A loop phenylalanine, together with two helix leucines, gives a nonpolar patch to an otherwise largely polar and acidic site on the target, a polymerase nucleotidyl transferase domain-containing protein from Clostridia. The binder is an antibody Fv. All structures and binding outcomes described here are computed, not measured.

Target sequence: MNVNEVIEKAAALCRKYSAKEIILFGSRAKGTETERSDIDIAVSGVQDFGQLEEEIDALPTLYTVDLVNIDTCGNQLLKEDIEKYGRKI

Starting Fv: VH: QVQLQQSGPRLVRPSQTLSLTCAISGDSVSKRLVAWSWIRQSPSRGLEWLGRTIYLSRWGNEYAVSVKSRITVNPDTSRNQFTLQLNSVTPEDTALYYCARIRFVKPGEGGHYWGQGTLVTVSS VL: QSALTQPASVSGSPGQSITISCTGTSSDIGGFDDVTWYQQHPDKAPKVLLYYVSVRPSGVSSRFSGSKSGNTASLTISGLQAEDQADYHCSSDLDSGTYVFGGGTKLTVL

Folding the sequences together gives this model.
């Protein structure tokens, strides 16, 4: 799978778990990524975040998909970064 | 494999600056979504988080309130390391100091990694 | 001062189950799922047992389990063994963006 296919499948999984918001962030949202950059996705409103993470980790890809739950994340620097540079998908 | 190797003085005089270095192998100090952290441990206070540096869109730092006026944590991308400076030390700063890599998103590769520890004594 | 409260010590006999509590507030344990438990043997760096309240890293025994209710996280060790004798620490993020450890719990296996 190419990176866009991985992002699309990850977003579809997030919707399956009722995500209210699905936000691409990090280098891929800013356009500063390399081919090997992680795929960073933040979500809110998800039902059963733990199960969502398991399904994301099971995607048949070599890309690392980092999934952040905005609702339970305590890191303020990360939340600010998502708000300033995140792109809804 | 990620390894953290600490270096620095083991004896520091009161009022001086404590400086420790944590060299990283098997990972980059610029890895996103990890906190490069300093923690100390003493018999009287147990484990005490001191501060961290994090790379996201830019470098950010967060420090424990108890040391915020005296602490600096700096990344060094050219040497792939990060440092602790703690100014104006007193004997109460005597402790076993650890550096650690703490990932604050759920597991991909590499969980938490800790350095070997450096016992620092603050004494005349 | 630790923001997270743990009992100073707990004890149990081999084969028993014990639970170690870690109590905070809505600004840390109650508000976030970033609770981590560490095991520390003498003269060693802490080792992660559980993170995200209940998730075991690869290589950690299923005898270790975790839960959270309100502002209290719990580490449960079932089938106690002599090697479980160690110090146990909890930690959490705070809503201020900082990080905190509990005071630690010494487990004695009788």

Numbering is sequential along each chain. Binder residues carry the prefix VH or VL, and unprefixed residues belong to the target. Each trial is compared with the parent sequence, the best design up to that point.

In the starting model, VH L33, VH L56 and VH F104 cover the patch formed by F25, L77 and L78. VH R32 forms salt bridges with D40 and D81, VH R103 with D66, and VH K106 with E53. VL lies along the T72–G74 loop.

## Trial 1: VL 33 and 52

The predicted binding call for VL D33->L/VL Y52->N is a large gain. VL N52 hydrogen-bonds to T72, whereas the tyrosine only grazes E53, and VL L33 rests against T72 as the aspartate does. Elsewhere, VH K31 gains a salt bridge to D38, and VH S57 and VH E62 gain hydrogen bonds to K30 and N75, although some packing on V68, T72 and C73 is lost. The new polar contacts may explain the gain, but neither edit is isolated. Both are carried forward.

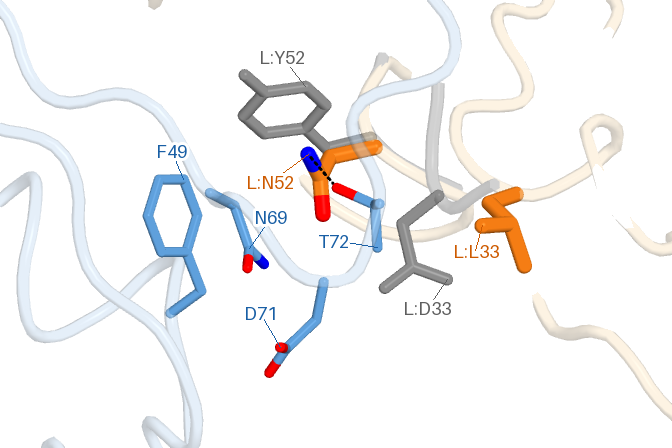
VL Y52->N/VL D33->L near F49, N69, D71 and T72, with the old binder laid onto the new pose, old side chains gray, new ones orange and target residues blue. Dashes in these pictures mark polar contacts in a single prediction; only those that persist from model to model count as bonds in the text.

## Trial 2: VH 32 and VL 95

Variant VH R32->A/VL D95->T is modelled as a severely compromised binder. Alanine gives up the arginine's packing on G26 and its salt bridges to D40 and D81, while VL 95 stays marginal with either side chain. The lost charge pairing is the likelier cause.

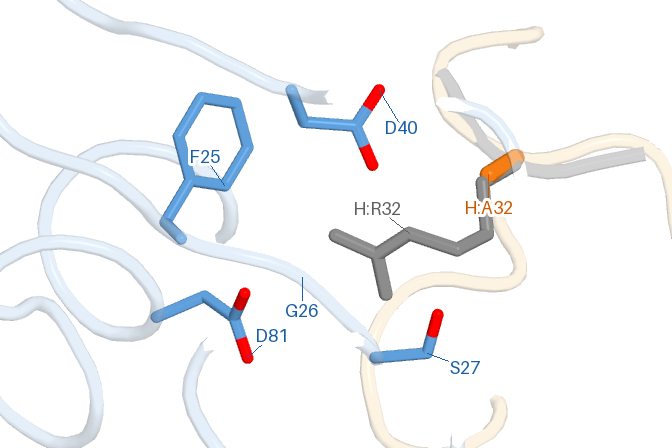
VH R32->A near G26, D40 and D81.

## Trial 3: VH 56 and 104

VH L56->H/VH F104->L appears to impair predicted binding greatly. VH H56 still meets D81 but leaves L77 and L78, whereas VH L104 keeps the contacts with N75 and L78. The salt bridges from VH K31 to D38 and VH R32 to D81 also break. A polar imidazole probably suits the leucine pair poorly.

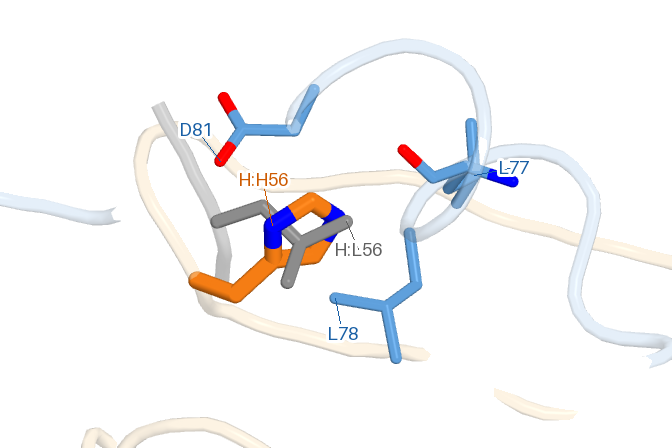
VH L56->H near L77, L78 and D81.

## Trial 4: VH 57 and 104

The computed call for VH S57->V/VH F104->T is a large loss. The variant cannot be placed reliably, so its contacts are unknown. Valine lacks the hydroxyl of VH S57, a residue that hydrogen-bonds to K30 and D81, and threonine may be too short to cover N75 and L78.

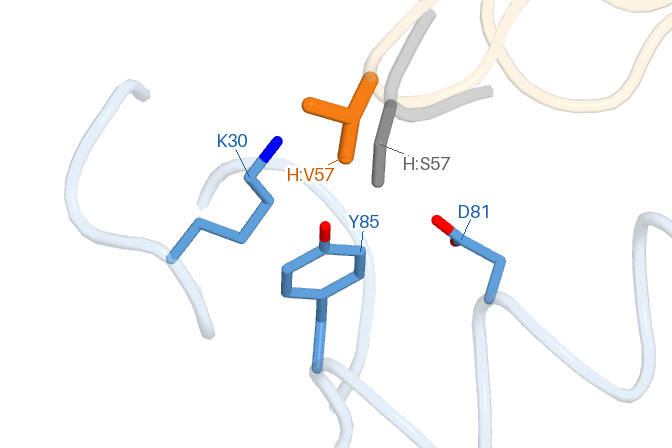
VH S57->V near K30, D81 and Y85, with the variant laid onto the parent pose.

## Trial 5: VH 60 and VL 34

Variant VH G60->M/VL D34->A behaves in the model as a much weaker binder. Methionine packs against L77, which glycine hardly reaches, but VL A34 largely gives up the aspartate's contact with T72, and VH S57 loses its hydrogen bond to K30. The added nonpolar contact apparently cannot offset these losses.

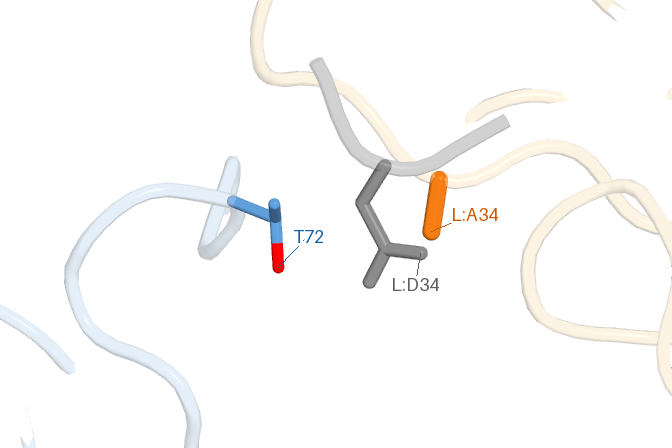
VL D34->A beside T72.

## Trial 6: VH 31 and 104

VH K31->N/VH F104->V appears to impair predicted binding severely, and no dependable structure results. Neutral asparagine cannot replace the salt bridge to D38, and the short, β-branched valine may fit N75 and L78 poorly.

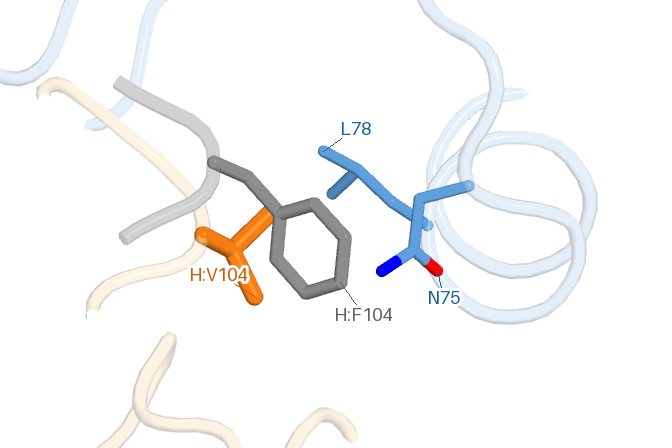
VH F104->V near N75 and L78.

## Trial 7: VH 106 and VL 33

For VH K106->Y/VL L33->R, the predicted call is a large loss, with the binding mode unresolved. In the parent sequence, VH K106 lies against E53 and pairs with D57, and VL L33 contacts T72. Removing a cation from the acidic helix is plausibly costly, though a bulky arginine beside T72 could also contribute.

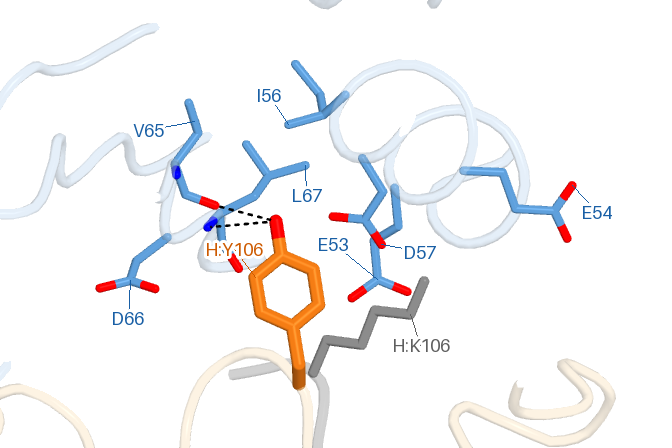
VH K106->Y near E53, E54 and D57.

## Trial 8: VH 56 and 104

Variant VH L56->Y/VH F104->D is computed to be a heavily compromised binder, with no trustworthy placement. Both original residues contact L78. Aspartate would bring a negative charge to that nonpolar surface, and tyrosine may be too large for the space beside L77 and D81.

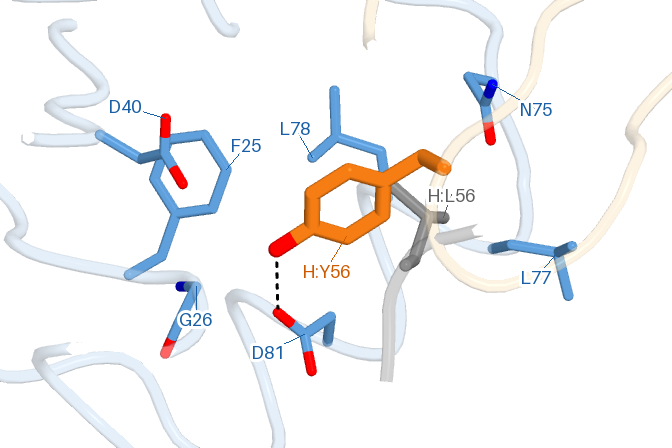
VH L56->Y near F25, L77, L78 and D81.

## Trial 9: VL 34, 55 and 93

VL D34->V/VL V55->N/VL D93->S appears to weaken modelled binding greatly. The original residues contact T72, G50 and G74, respectively. The variant's structure is too uncertain to show which change matters.

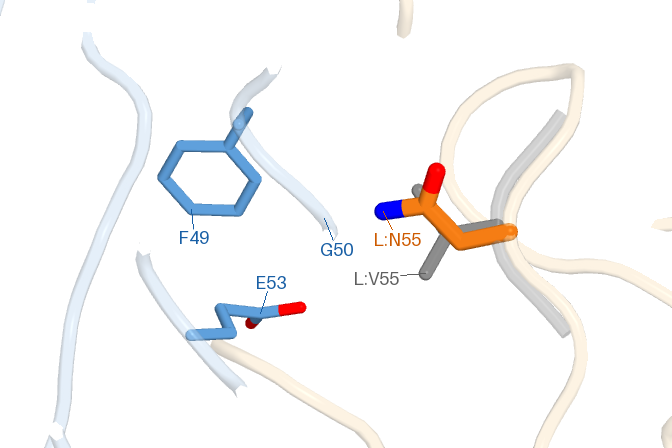
VL V55->N near F49, G50 and E53, with the variant laid onto the parent pose.

## Trial 10: VH 57 and 105

The predicted binding call for VH S57->T/VH V105->I is a loss. Threonine keeps the hydrogen bond to D81 and the contact with Y85, but now only packs against K30. VH I105 meets D66 as valine does, and VH R32 loses contact with G26. The missing K30 hydrogen bond may contribute, suggesting little room for branching at VH 57.

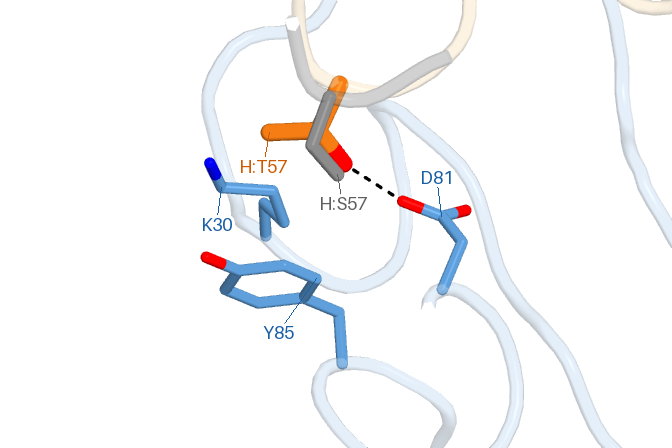
VH S57->T near K30, D81 and Y85.

## Trial 11: VH 104 and VL 95

Variant VH F104->L/VL D95->G behaves in the model as an improved binder. Leucine preserves the packing on N75 and L78. VL G95 forms a backbone-to-backbone hydrogen bond with G74, where the aspartate only skims G74, Q76 and K79. Glycine's flexibility probably permits the closer approach. Since VH L104 is tolerated here, VH H56 becomes the likelier liability in trial 3. Both new edits enter the parent sequence.

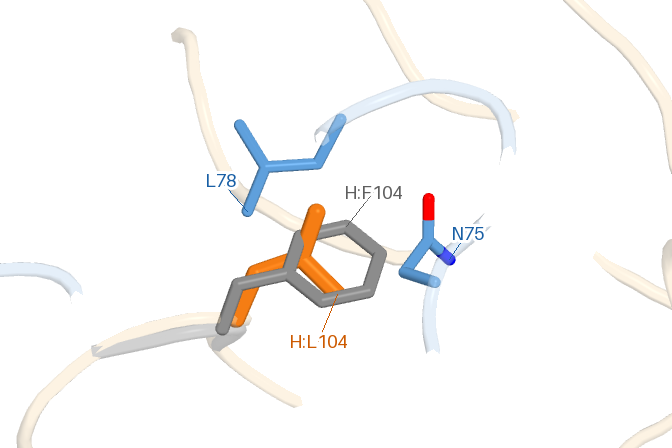
VH F104->L near N75 and L78.

## Trial 12: VH 32 and 60, VL 34

VH R32->A/VH G60->V/VL D34->K appears to impair predicted binding severely and yields no reliable complex. Alanine again removes the cation that pairs with D40 and D81. Added bulk near L77, or disturbance of the backbone hydrogen bond from VL D34 to T72, may compound the loss.

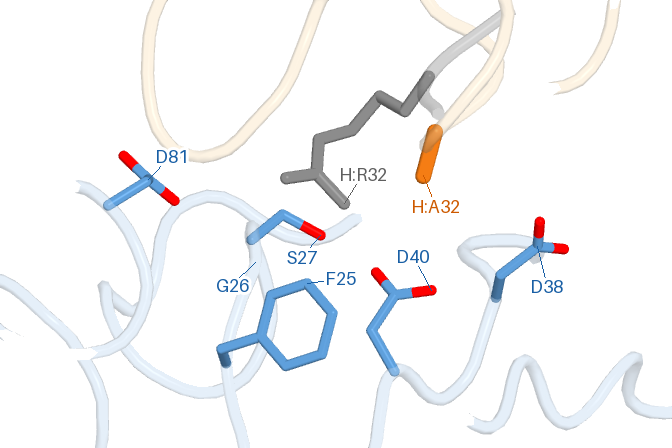
VH R32->A near D38, D40 and D81.

## Trial 13: VH 57 and 104, VL 95

The computed call for VH S57->I/VH L104->I/VL G95->S is a large loss. VH I57 packs against E80, D81 and Y85 without the serine's hydrogen bonds, VH I104 keeps N75 but loses L78, and VL S95 lacks the backbone bond to G74. Each edit removes an interaction, so the cost may be shared.

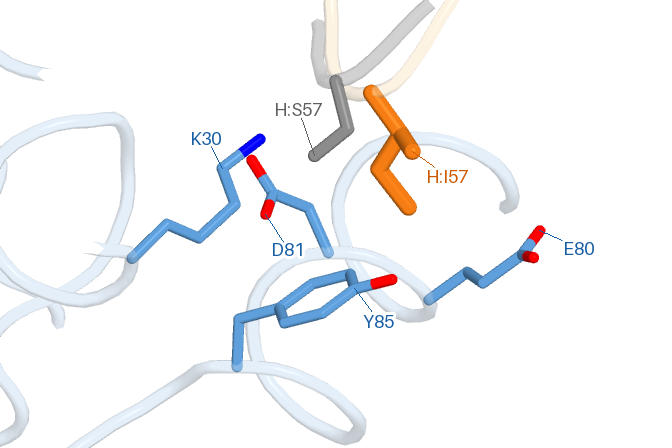
VH S57->I near K30, E80, D81 and Y85.

## Trial 14: VH 32 and 33, VL 52

Variant VH R32->H/VH L33->W/VL N52->Y is predicted to be a far poorer binder. Histidine makes neither of the arginine's salt bridges. Tryptophan retains F25 and L78 and trades contact with D66 for a hydrogen bond to D40, while VL Y52 keeps F49 but loses the hydrogen bond to T72. A neutral bond to D40 seems a poor substitute for charge pairing.

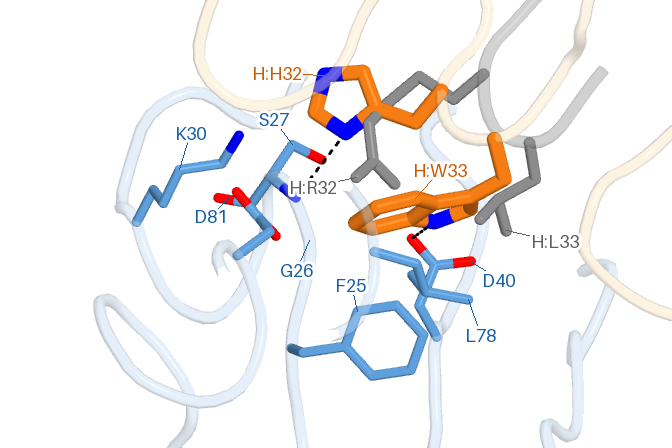
VH L33->W/VH R32->H near F25, D40, L78 and D81.

## Trial 15: VH 102, VL 33 and 52

VH I102->F/VL L33->D/VL N52->Y appears to have essentially no effect on predicted binding. VH 102 makes no stable target contact in either form. VL Y52 loses contact with F49 and T72, while a backbone hydrogen bond to T72 passes from VL D34 to VL D33. VH S57 gains backbone bonds to K30 and D81, which may compensate. Both trial 1 edits are reversed here without evident cost, so their benefit seems to depend on context. The parent sequence is retained.

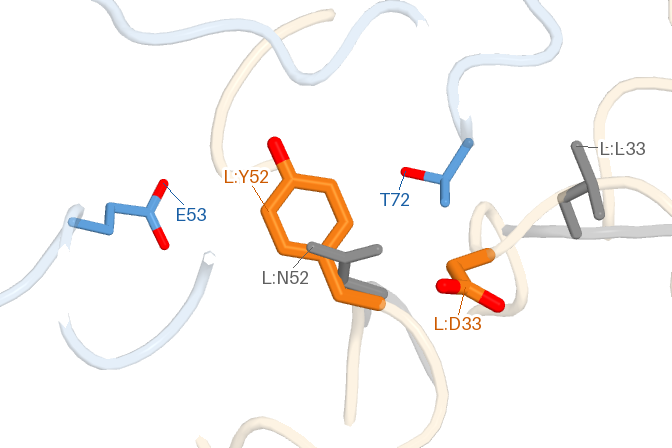
VL L33->D/VL N52->Y near E53 and T72, with the old binder laid onto the new pose.

## Trial 16: VH 108, VL 33 and 94

The predicted binding call for VH G108->K/VL L33->D/VL L94->A is a gain. Where glycine makes no lasting contact, VH K108 forms a salt bridge with D57, lies against T64 and hydrogen-bonds to the V65 backbone. VL D33 bonds to the T72 backbone as VL D34 and VL N52 lose their hydrogen bonds to that residue, and VL 94 remains peripheral. The lysine is the most plausible source of the gain, though it is not tested alone. All three edits are kept.

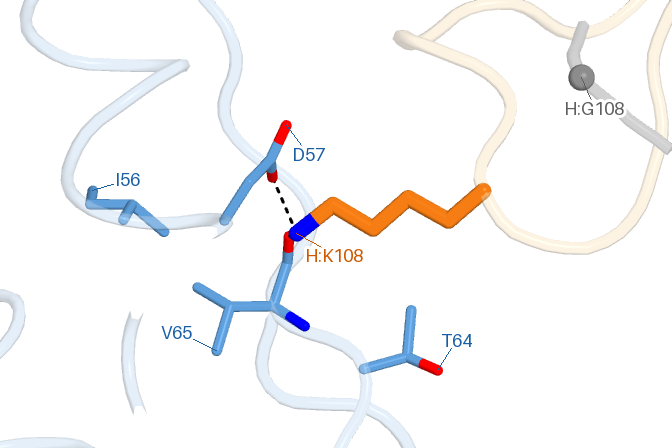
VH G108->K near D57, T64 and V65, with the old binder laid onto the new pose.

## Final design and target preferences

The trial 16 variant is the best overall and is predicted to bind far better than the start, from which it differs by VH F104->L/VH G108->K/VL Y52->N/VL L94->A/VL D95->G.

Final Fv: VH: QVQLQQSGPRLVRPSQTLSLTCAISGDSVSKRLVAWSWIRQSPSRGLEWLGRTIYLSRWGNEYAVSVKSRITVNPDTSRNQFTLQLNSVTPEDTALYYCARIRLVKPKEGGHYWGQGTLVTVSS VL: QSALTQPASVSGSPGQSITISCTGTSSDIGGFDDVTWYQQHPDKAPKVLLYNVSVRPSGVSSRFSGSKSGNTASLTISGLQAEDQADYHCSSDAGSGTYVFGGGTKLTVL

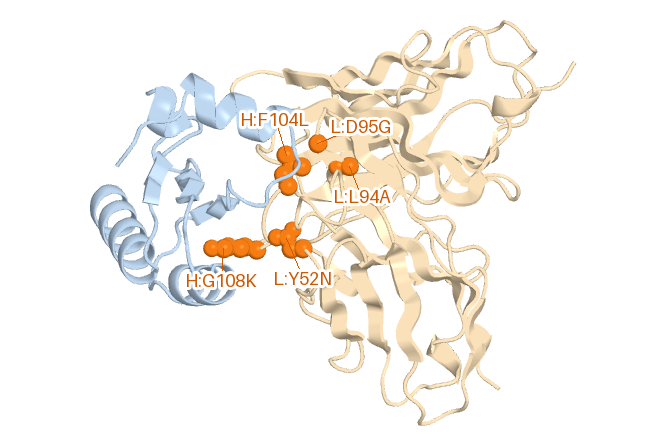
The whole final complex, with the target pale blue, the binder pale orange and side chains that differ from the start as orange spheres.

Because every trial combines edits, preferences at single positions are inferred. The predictions favor cations facing the target's carboxylates: VH R32 at D40 and D81, VH K31 at D38, VH R103 at D66, and VH K106 and VH K108 at the helix bearing D57. They favor leucines at VH 33 and VH 56 over the nonpolar patch, leucine or phenylalanine at VH 104 against L78, and a small, hydrogen-bonding serine at VH 57. Along the T72–N75 loop they favor hydrogen bonds from VL, including a backbone bond from glycine at VL 95, while VL 33 accepts aspartate or leucine. They disfavor removing the interface cations, placing polar aromatics at VH 56 or β-branched residues at VH 57 and VH 104, and setting an acid against L78.